Designing a minibinder against a PduM family protein

How does a small helical protein cover greasy side chains while accommodating the charged ones around them? This site on a PduM family microcompartment protein from Vibrionaceae poses that problem, with leucines and valines lying beside aspartate, arginine and lysine. All structures and binding effects described here are inferred by computation rather than measured.

Target sequence: MSKTLSQQQRAVALHHSDLELGLSGVISRAPQCGVEEIQIVLPDLPFLKSLCEFDSTHKAVNTVLEAWSIGLKTVLVVHQQLIPLLSADRLGLLPTTIRDHKGVEVYWCDKPWLNYRDVALYSNCWLVTRKDVRLTDLANEHLQEHQVSLACLRR

Starting binder sequence: SESEGEILNPEEKERKRREFRRRLRELRRELEAEGVEYKESFEEAILEAFEKNLRENLTGAEMEEFMERLLSVFAKFARAEDEFRKSQ

Computed backbone of the complex, before any changes:
């Protein structure tokens, strides 16, 4: 239970609606306040779609793009009911981590076939995969044994 | 069916500017009373964000929501800075 690194990583949680305020100038000053991470709480699907498109004309998206441009970390805190609905092929390419609203990490695997080696590193997380993914018996057993929730995407 | 296209005119925008500055001063006093310390330059960043959004074509209802949310963001960052400083 080490907390020595936590004082160097400070986070501020902002709701989706806060990002619509056009906070780019505020976010750029976050490091001066000791803030190194912005947690984006409960974004909706329209916002996530616009973010994947890098639509800088959208105020909230522009704020996130600025945060990334200055090296500020972000976390998308997504309600677990939205995870199966994510557009995973584009969202998985963004420079951000994703967690559900209970803190469970969300990881991306864009393989049509998963054997044990492909899944061995995952535990206590969501694994977002292609719609038509196939798993070997051993891979499937690993997911069940290590509390890995499989979310299959819609195209 | 929400926004009906009503846009604040320049006189209304100036009133909102004065109101926002007043609300910011009140919030600052509340934070000071709680012993929260933050940098003056951060307050300037909040005012810059306010001015940027005041240039947008917002309705009165949208502007009120914007002001309330921006003040909330200010408090969150001020408290985060205060906690960081006290943890050193």
């Amino acid at each position: 239970m080490s907390k020595t690194l936590s004082q160097q990583q400070r986070a501020v949680a902002l709701h989706h609606s806060d990002l619509e305020l056009g906070l780019s100038g505020v976010i750029s000053r976050a490091p001066q306040c000791g803030v190194e991470e912005i947690q984006i709480v409960l974004p909706d699907l329209p916002f996530l779609k616009s973010l994947c498109e890098f639509d800088s004309t959208h105020k909230a998206v522009n704020t996130v793009l600025e945060a990334w441009s200055i090296g500020l970390k972000t976390v998308l805190v997504v309600h677990q009911q939205l995870i199966p609905l994510l557009s995973a092929d584009r969202l998985g390419l963004l420079p951000t981590t994703i967690r559900d609203h209970k803190g469970v990490e969300v990881y991306w695997c864009d393989k049509p076939w998963l054997n044990y080696r492909d899944v061995a590193l995952y535990s206590n997380c969501w694994l977002v995969t292609r719609k038509d993914v196939r798993l070997t018996d051993l891979a499937n057993e690993h997911l069940q044994e290590h509390q890995v929730s499989l979310a299959c995407l819609r195209r | 069916s929400e926004s009906e296209g009503e846009i604040l005119n320049p006189e209304e925008k100036e009133r909102k500017r004065r109101e926002f500055r007043r609300r910011l001063r009140e919030l600052r006093r509340e934070l000071e009373a709680e012993g929260v310390e933050y940098k003056e330059s951060f307050e300037e960043a909040i005012l810059e964000a306010f001015e940027k959004n005041l240039r947008e074509n917002l309705t009165g209802a949208e502007m009120e929501e914007f002001m309330e949310r921006l003040l909330s963001v200010f408090a969150k960052f001020a408290r985060a800075e205060d906690e960081f400083r006290k943890s050193q």

Each design makes one mutation in the parent sequence, meaning the best binder so far, and is compared with it.

1. Binder Lys39 sits in a loop and grazes target Gln32. With lysine 39 changed to serine, would the binder hold the target more firmly? Yes, it is predicted to hold far more firmly, and this design becomes the parent sequence. Serine only brushes target Cys33, so contacts do not explain the gain. Removing a long, positive side chain may be what helps.

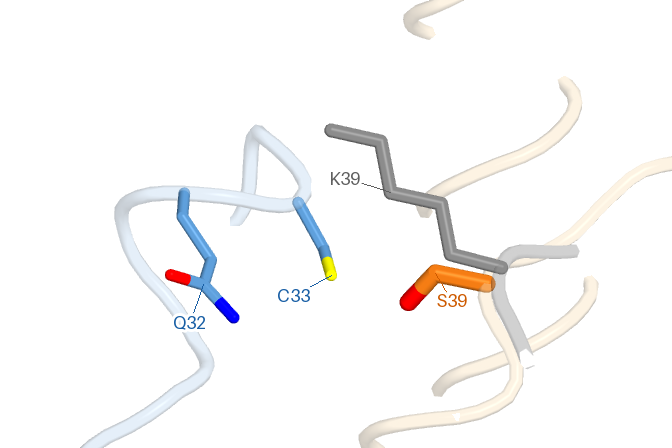
Lysine 39 to serine, with the old side chain in gray, the new one in orange, and target Gln32 and Cys33 in blue. Only one of the repeated predictions is pictured each time, with dashes for its possible hydrogen bonds; some don't hold up in repeat predictions, and the text doesn't count them.

2. Binder Arg69, in helix 3, hydrogen-bonds to target Ser17, forms a salt bridge with Asp18 and rests against Leu21. What affinity change is expected from arginine 69 to tyrosine? A large decrease is predicted, so arginine stays. The variant cannot be placed reliably on the target. Neutral tyrosine probably cannot replace the charge pairing.

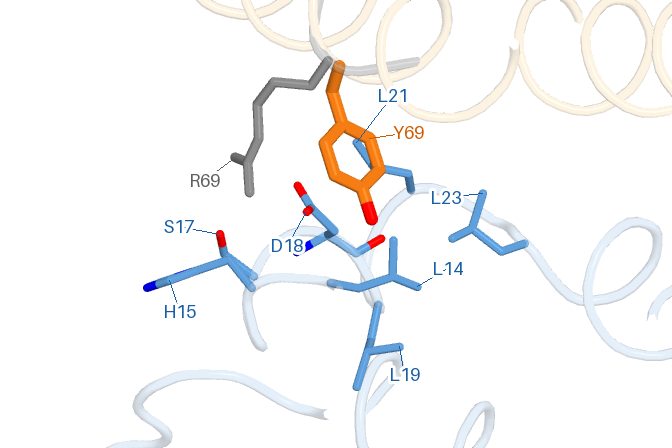
Arginine 69 to tyrosine, overlaid on the parent's pose beside target Ser17, Asp18 and Leu21.

3. Binder Val73, in helix 3, nestles against target Leu14 and Leu23. Hypothetically, would valine 73 to arginine leave this binder worse at holding the target, or better? Far worse, by prediction, and valine is kept. No dependable bound arrangement emerges. A long, charged side chain likely fits poorly where a compact one meets leucines.

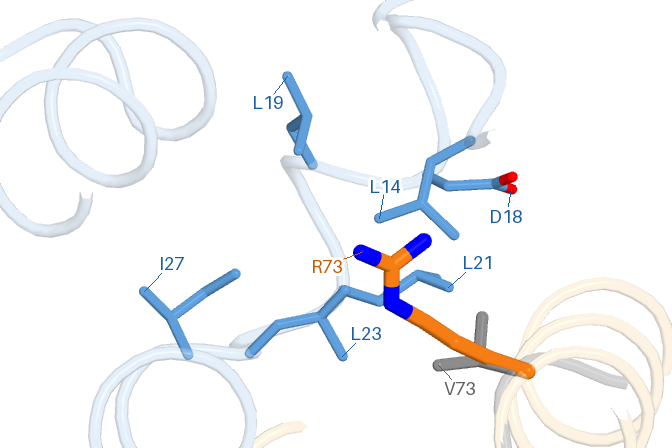
Valine 73 to arginine, overlaid on the parent's pose beside target Leu14, Asp18 and Leu23.

4. Binder Phe66, in helix 3, leans on target Leu21. Would phenylalanine 66 to alanine give a firmer hold? Yes, the modelled hold is firmer, and the mutation joins the parent sequence. Alanine scarcely reaches Leu21, while binder Glu56 gains a salt bridge to target Lys59. Removing the ring may let the binder settle more comfortably, though the contacts leave the cause open.

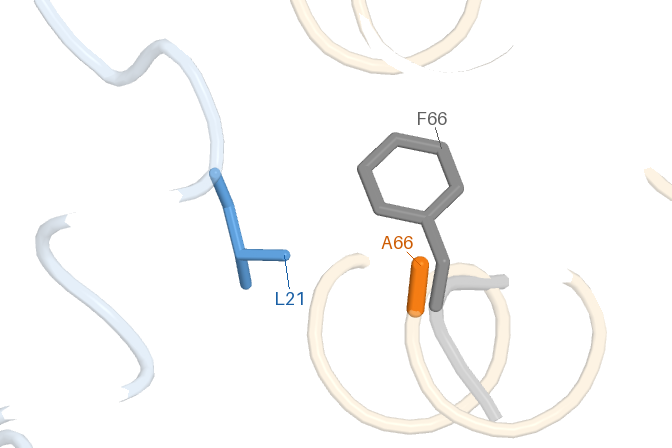
Phenylalanine 66 to alanine, beside target Leu21.

5. Binder Phe77, in helix 3, lies among target Val12, Leu14, Val26, Val35 and Ile38. How should affinity respond to phenylalanine 77 to tyrosine? It is predicted to fall sharply, so the parent sequence stands. The ring keeps the target's valines but trades Leu14 and Ile38 for Ala30 and Cys33. The added hydroxyl probably shifts it, since burying a polar group among hydrocarbons is costly.

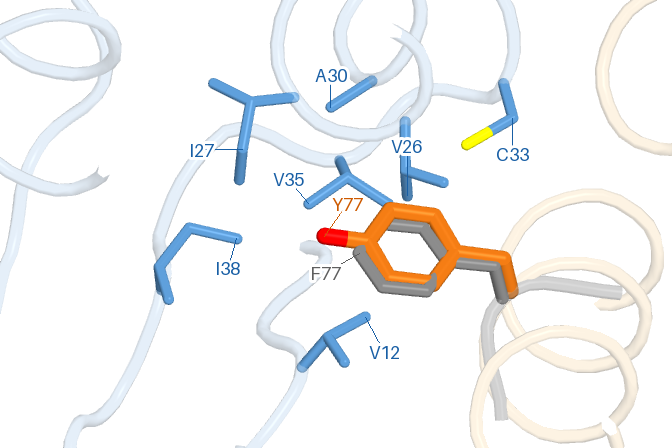
Phenylalanine 77 to tyrosine, among target Val12, Val26, Ala30, Cys33, Val35 and Ile38.

6. Binder Ala49, in helix 2, lightly contacts target Leu21, Gly22 and Leu23. Would alanine 49 to methionine help or hurt binding? It is expected to hurt greatly, and alanine remains. Methionine extends to target Gly25 and Val26 without fitting snugly anywhere. Helix 3 gains contacts, including a salt bridge from binder Lys76 to target Asp18, but binder Ala45 loses target Gly25. The extra bulk may prevent helix 2 from lying close.

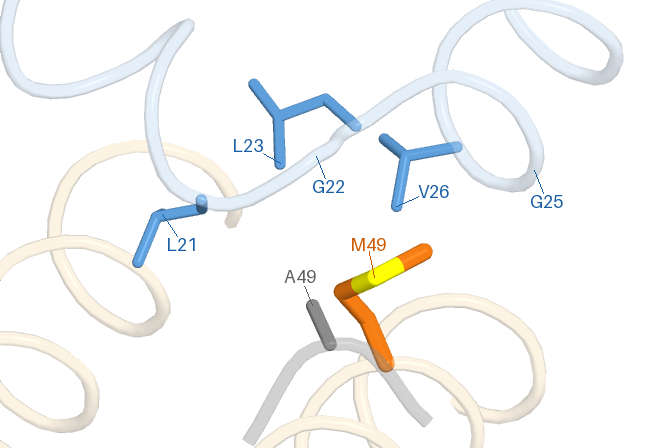
Alanine 49 to methionine, near target Leu21, Gly22, Leu23, Gly25 and Val26.

7. Binder Phe77 spans the target's hydrophobic cluster of Val12, Leu14, Val26, Val35 and Ile38. Would the binder grip more firmly with phenylalanine 77 changed to isoleucine? No, the computed grip is much weaker, so phenylalanine stays. Isoleucine retains only target Val12 and Val26. Binder Val73 gains target Leu14, while binder Lys76 loses target Val12. A greasy side chain apparently is not enough without the ring's reach and shape.

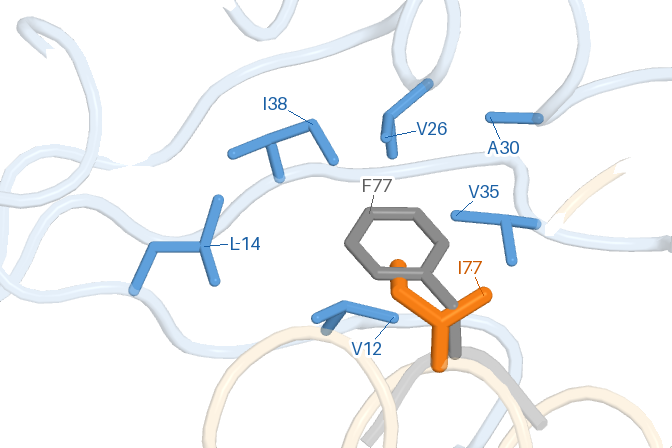
Phenylalanine 77 to isoleucine, among target Val12, Leu14, Val26, Val35 and Ile38.

8. Binder Ala80, in helix 3, just reaches target Val12 and Val35. What is the expected affinity change for alanine 80 to aspartate? A steep predicted drop, and the mutation is set aside. Aspartate presses against target Arg10 and Val12, while binder Phe42 loses target Arg29 and binder Phe84 loses target Cys33. Stripping water from a carboxylate beside valines probably costs more than the nearby arginine repays.

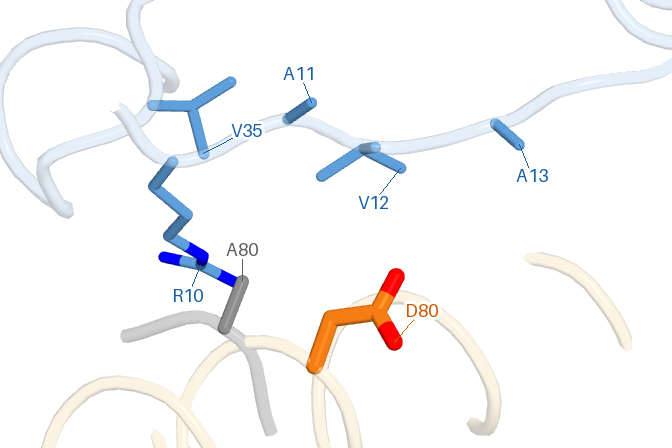
Alanine 80 to aspartate, near target Arg10, Val12 and Val35.

9. Binder Glu81, in helix 3, rests on target Cys33. Would glutamate 81 to methionine yield a weaker binder or a stronger one? A weaker one, as modelled, so glutamate is retained. Methionine still meets Cys33, and binder Phe77 gains target Ala30, but binder Phe42 loses target Arg29. A negative charge may be useful near that arginine.

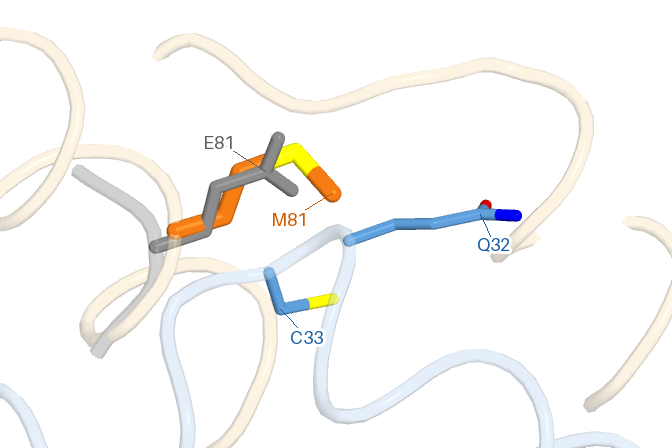
Glutamate 81 to methionine, beside target Gln32 and Cys33.

10. Binder Phe42, in helix 2, covers target Val26, Arg29 and Cys33. Would phenylalanine 42 to leucine tighten the hold? Yes, a tighter hold is predicted, and this becomes the parent sequence. Leucine keeps only Arg29, which gains a hydrogen bond from binder Ser39 and loses one to the backbone of binder Ser41. Binder Asn53 now lies against target Leu21, and binder Phe77 against target Ala30. The smaller side chain may let its neighbours seat better.

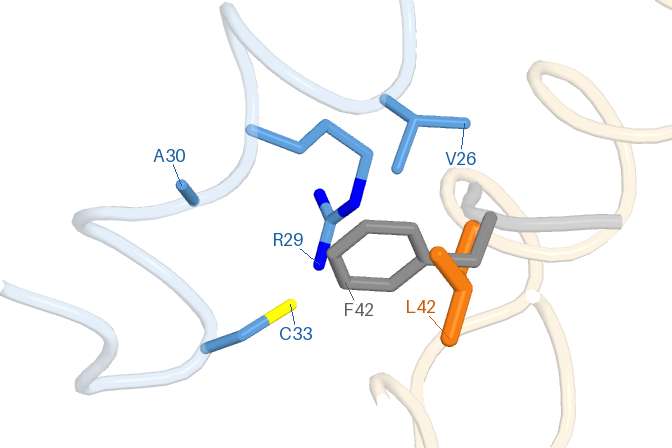
Phenylalanine 42 to leucine, near target Val26, Arg29, Ala30 and Cys33.

11. Binder Glu56, in a loop, forms a salt bridge with target Lys59. What affinity change is expected from glutamate 56 to arginine? None to speak of is predicted, and the parent sequence is unchanged. Arginine puts like charges close together, yet a loop may have enough freedom and surrounding water to soften both attraction and repulsion.

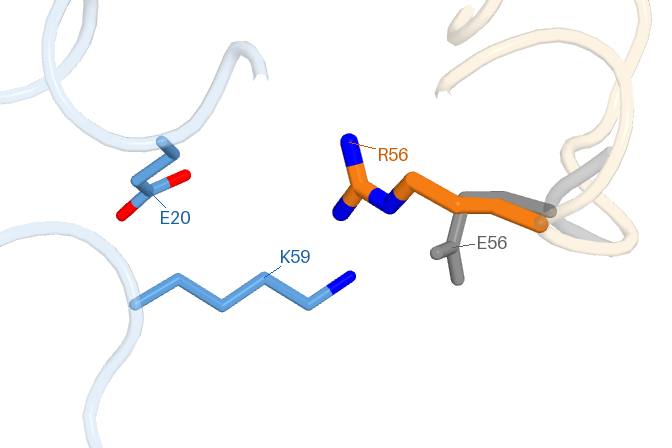
Glutamate 56 to arginine, near target Glu20 and Lys59.

12. Binder Ile46, in helix 2, sits against target Val26. Would isoleucine 46 to tyrosine strengthen or weaken binding? It weakens the computed binding, so isoleucine stays. Tyrosine still meets Val26, but binder Ala45 loses target Gly25, and binder Val73 exchanges target Leu23 for Leu14. The larger ring probably nudges the helices out of position.

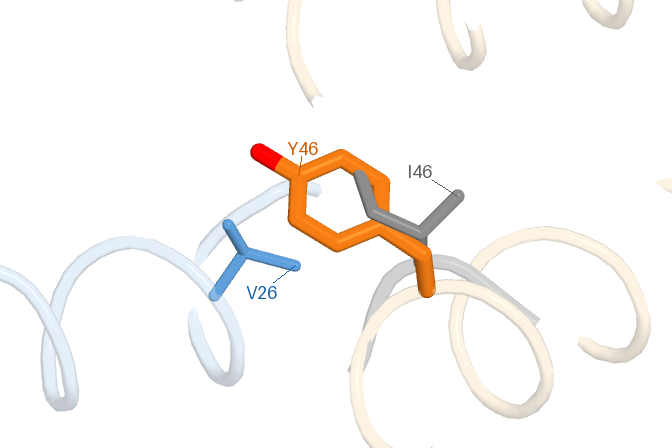
Isoleucine 46 to tyrosine, beside target Val26.

13. Binder Glu83, in helix 3, skims target Arg10. With glutamate 83 changed to leucine, would the binder hold more firmly? No, it is expected to hold about as firmly as before, and the mutation is not carried forward. Leucine makes equally faint contact, suggesting that this position is too peripheral to matter much.

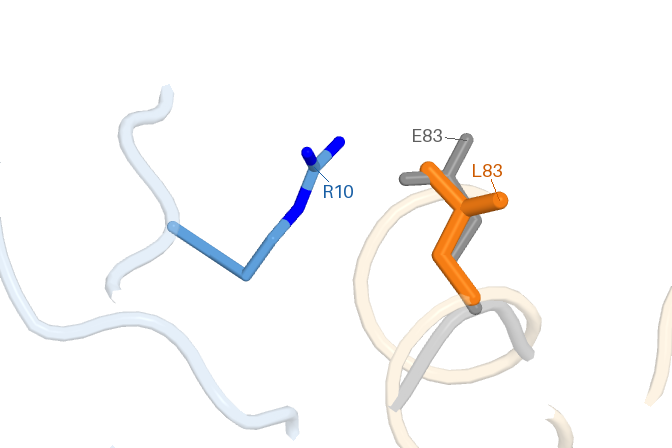
Glutamate 83 to leucine, beside target Arg10.

14. Binder Ser39 now hydrogen-bonds from its loop to target Arg29. How should affinity respond to serine 39 to aspartate? Predicted affinity hardly moves, so serine remains. Aspartate finds no lasting partner on the target, and binder Phe77 loses target Cys33. The hydrogen bond seems dispensable, which fits the idea that serine's advantage lies in replacing lysine.

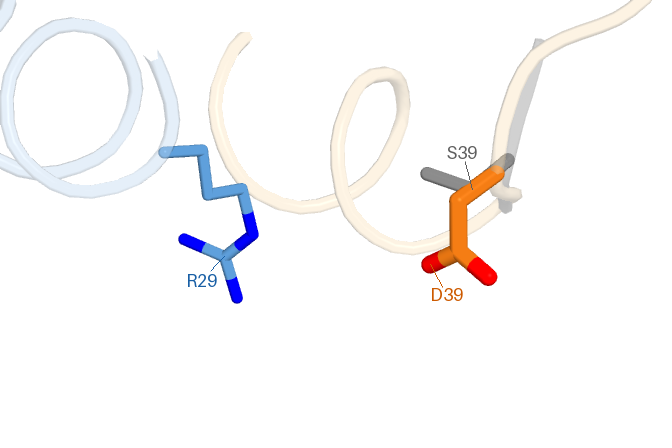
Serine 39 to aspartate, near target Arg29.

15. Binder Val73, in helix 3, now contacts target Asp18 and Leu23. With valine 73 changed to tryptophan, would the binder be worse at gripping the target, or better? Worse, by prediction, and valine is kept. Tryptophan preserves those contacts, adds target Val12 and Leu14, and hydrogen-bonds to Asp18. However, binder Lys76 loses target Val12 and its hydrogen bond to the backbone of target Ala13, and binder Asn53 no longer rests against target Leu21. The big ring apparently gains its contacts at other residues' expense.

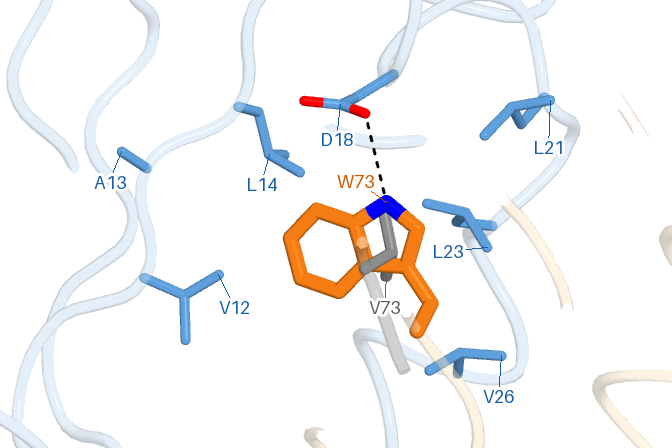
Valine 73 to tryptophan, among target Val12, Ala13, Leu14, Asp18, Leu21 and Leu23.

The best overall is design 10, which combines lysine 39 to serine, phenylalanine 66 to alanine and phenylalanine 42 to leucine. It is predicted to bind far better than the starting sequence, and its interface is modelled with confidence.

Final binder sequence: SESEGEILNPEEKERKRREFRRRLRELRRELEAEGVEYSESLEEAILEAFEKNLRENLTGAEMEEAMERLLSVFAKFARAEDEFRKSQ

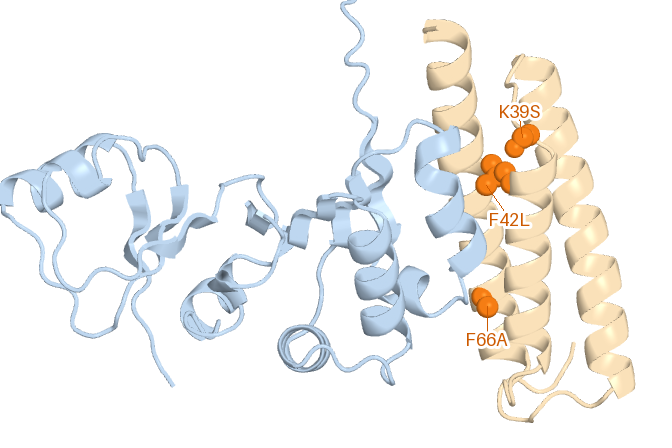
The whole final complex, with the target in pale blue, the binder in pale orange, and side chains that differ from the start as orange spheres.

What does this target want from a binder? The predictions favor a closely fitted hydrophobic centre: binder Phe77 among target Val12, Val26, Ala30 and Val35, compact binder Val73 against target Leu23, and aliphatic binder Ile46 on target Val26. Around it, they favor complementary charges, with binder Arg69 meeting target Ser17 and Asp18, and binder Glu81 pairing with target Arg29 in the final model.

Elsewhere on the binder, the predictions favor modest size: alanine at 49, 66 and 80, leucine over phenylalanine at 42, and serine or aspartate over lysine at 39. Positions 56 and 83 tolerate the mutations tried. The changes to avoid, on these predictions, are adding charge or a hydroxyl to the hydrophobic centre, giving up the ring at 77, removing the charges at 69 and 81, and adding bulk where a smaller side chain already fits.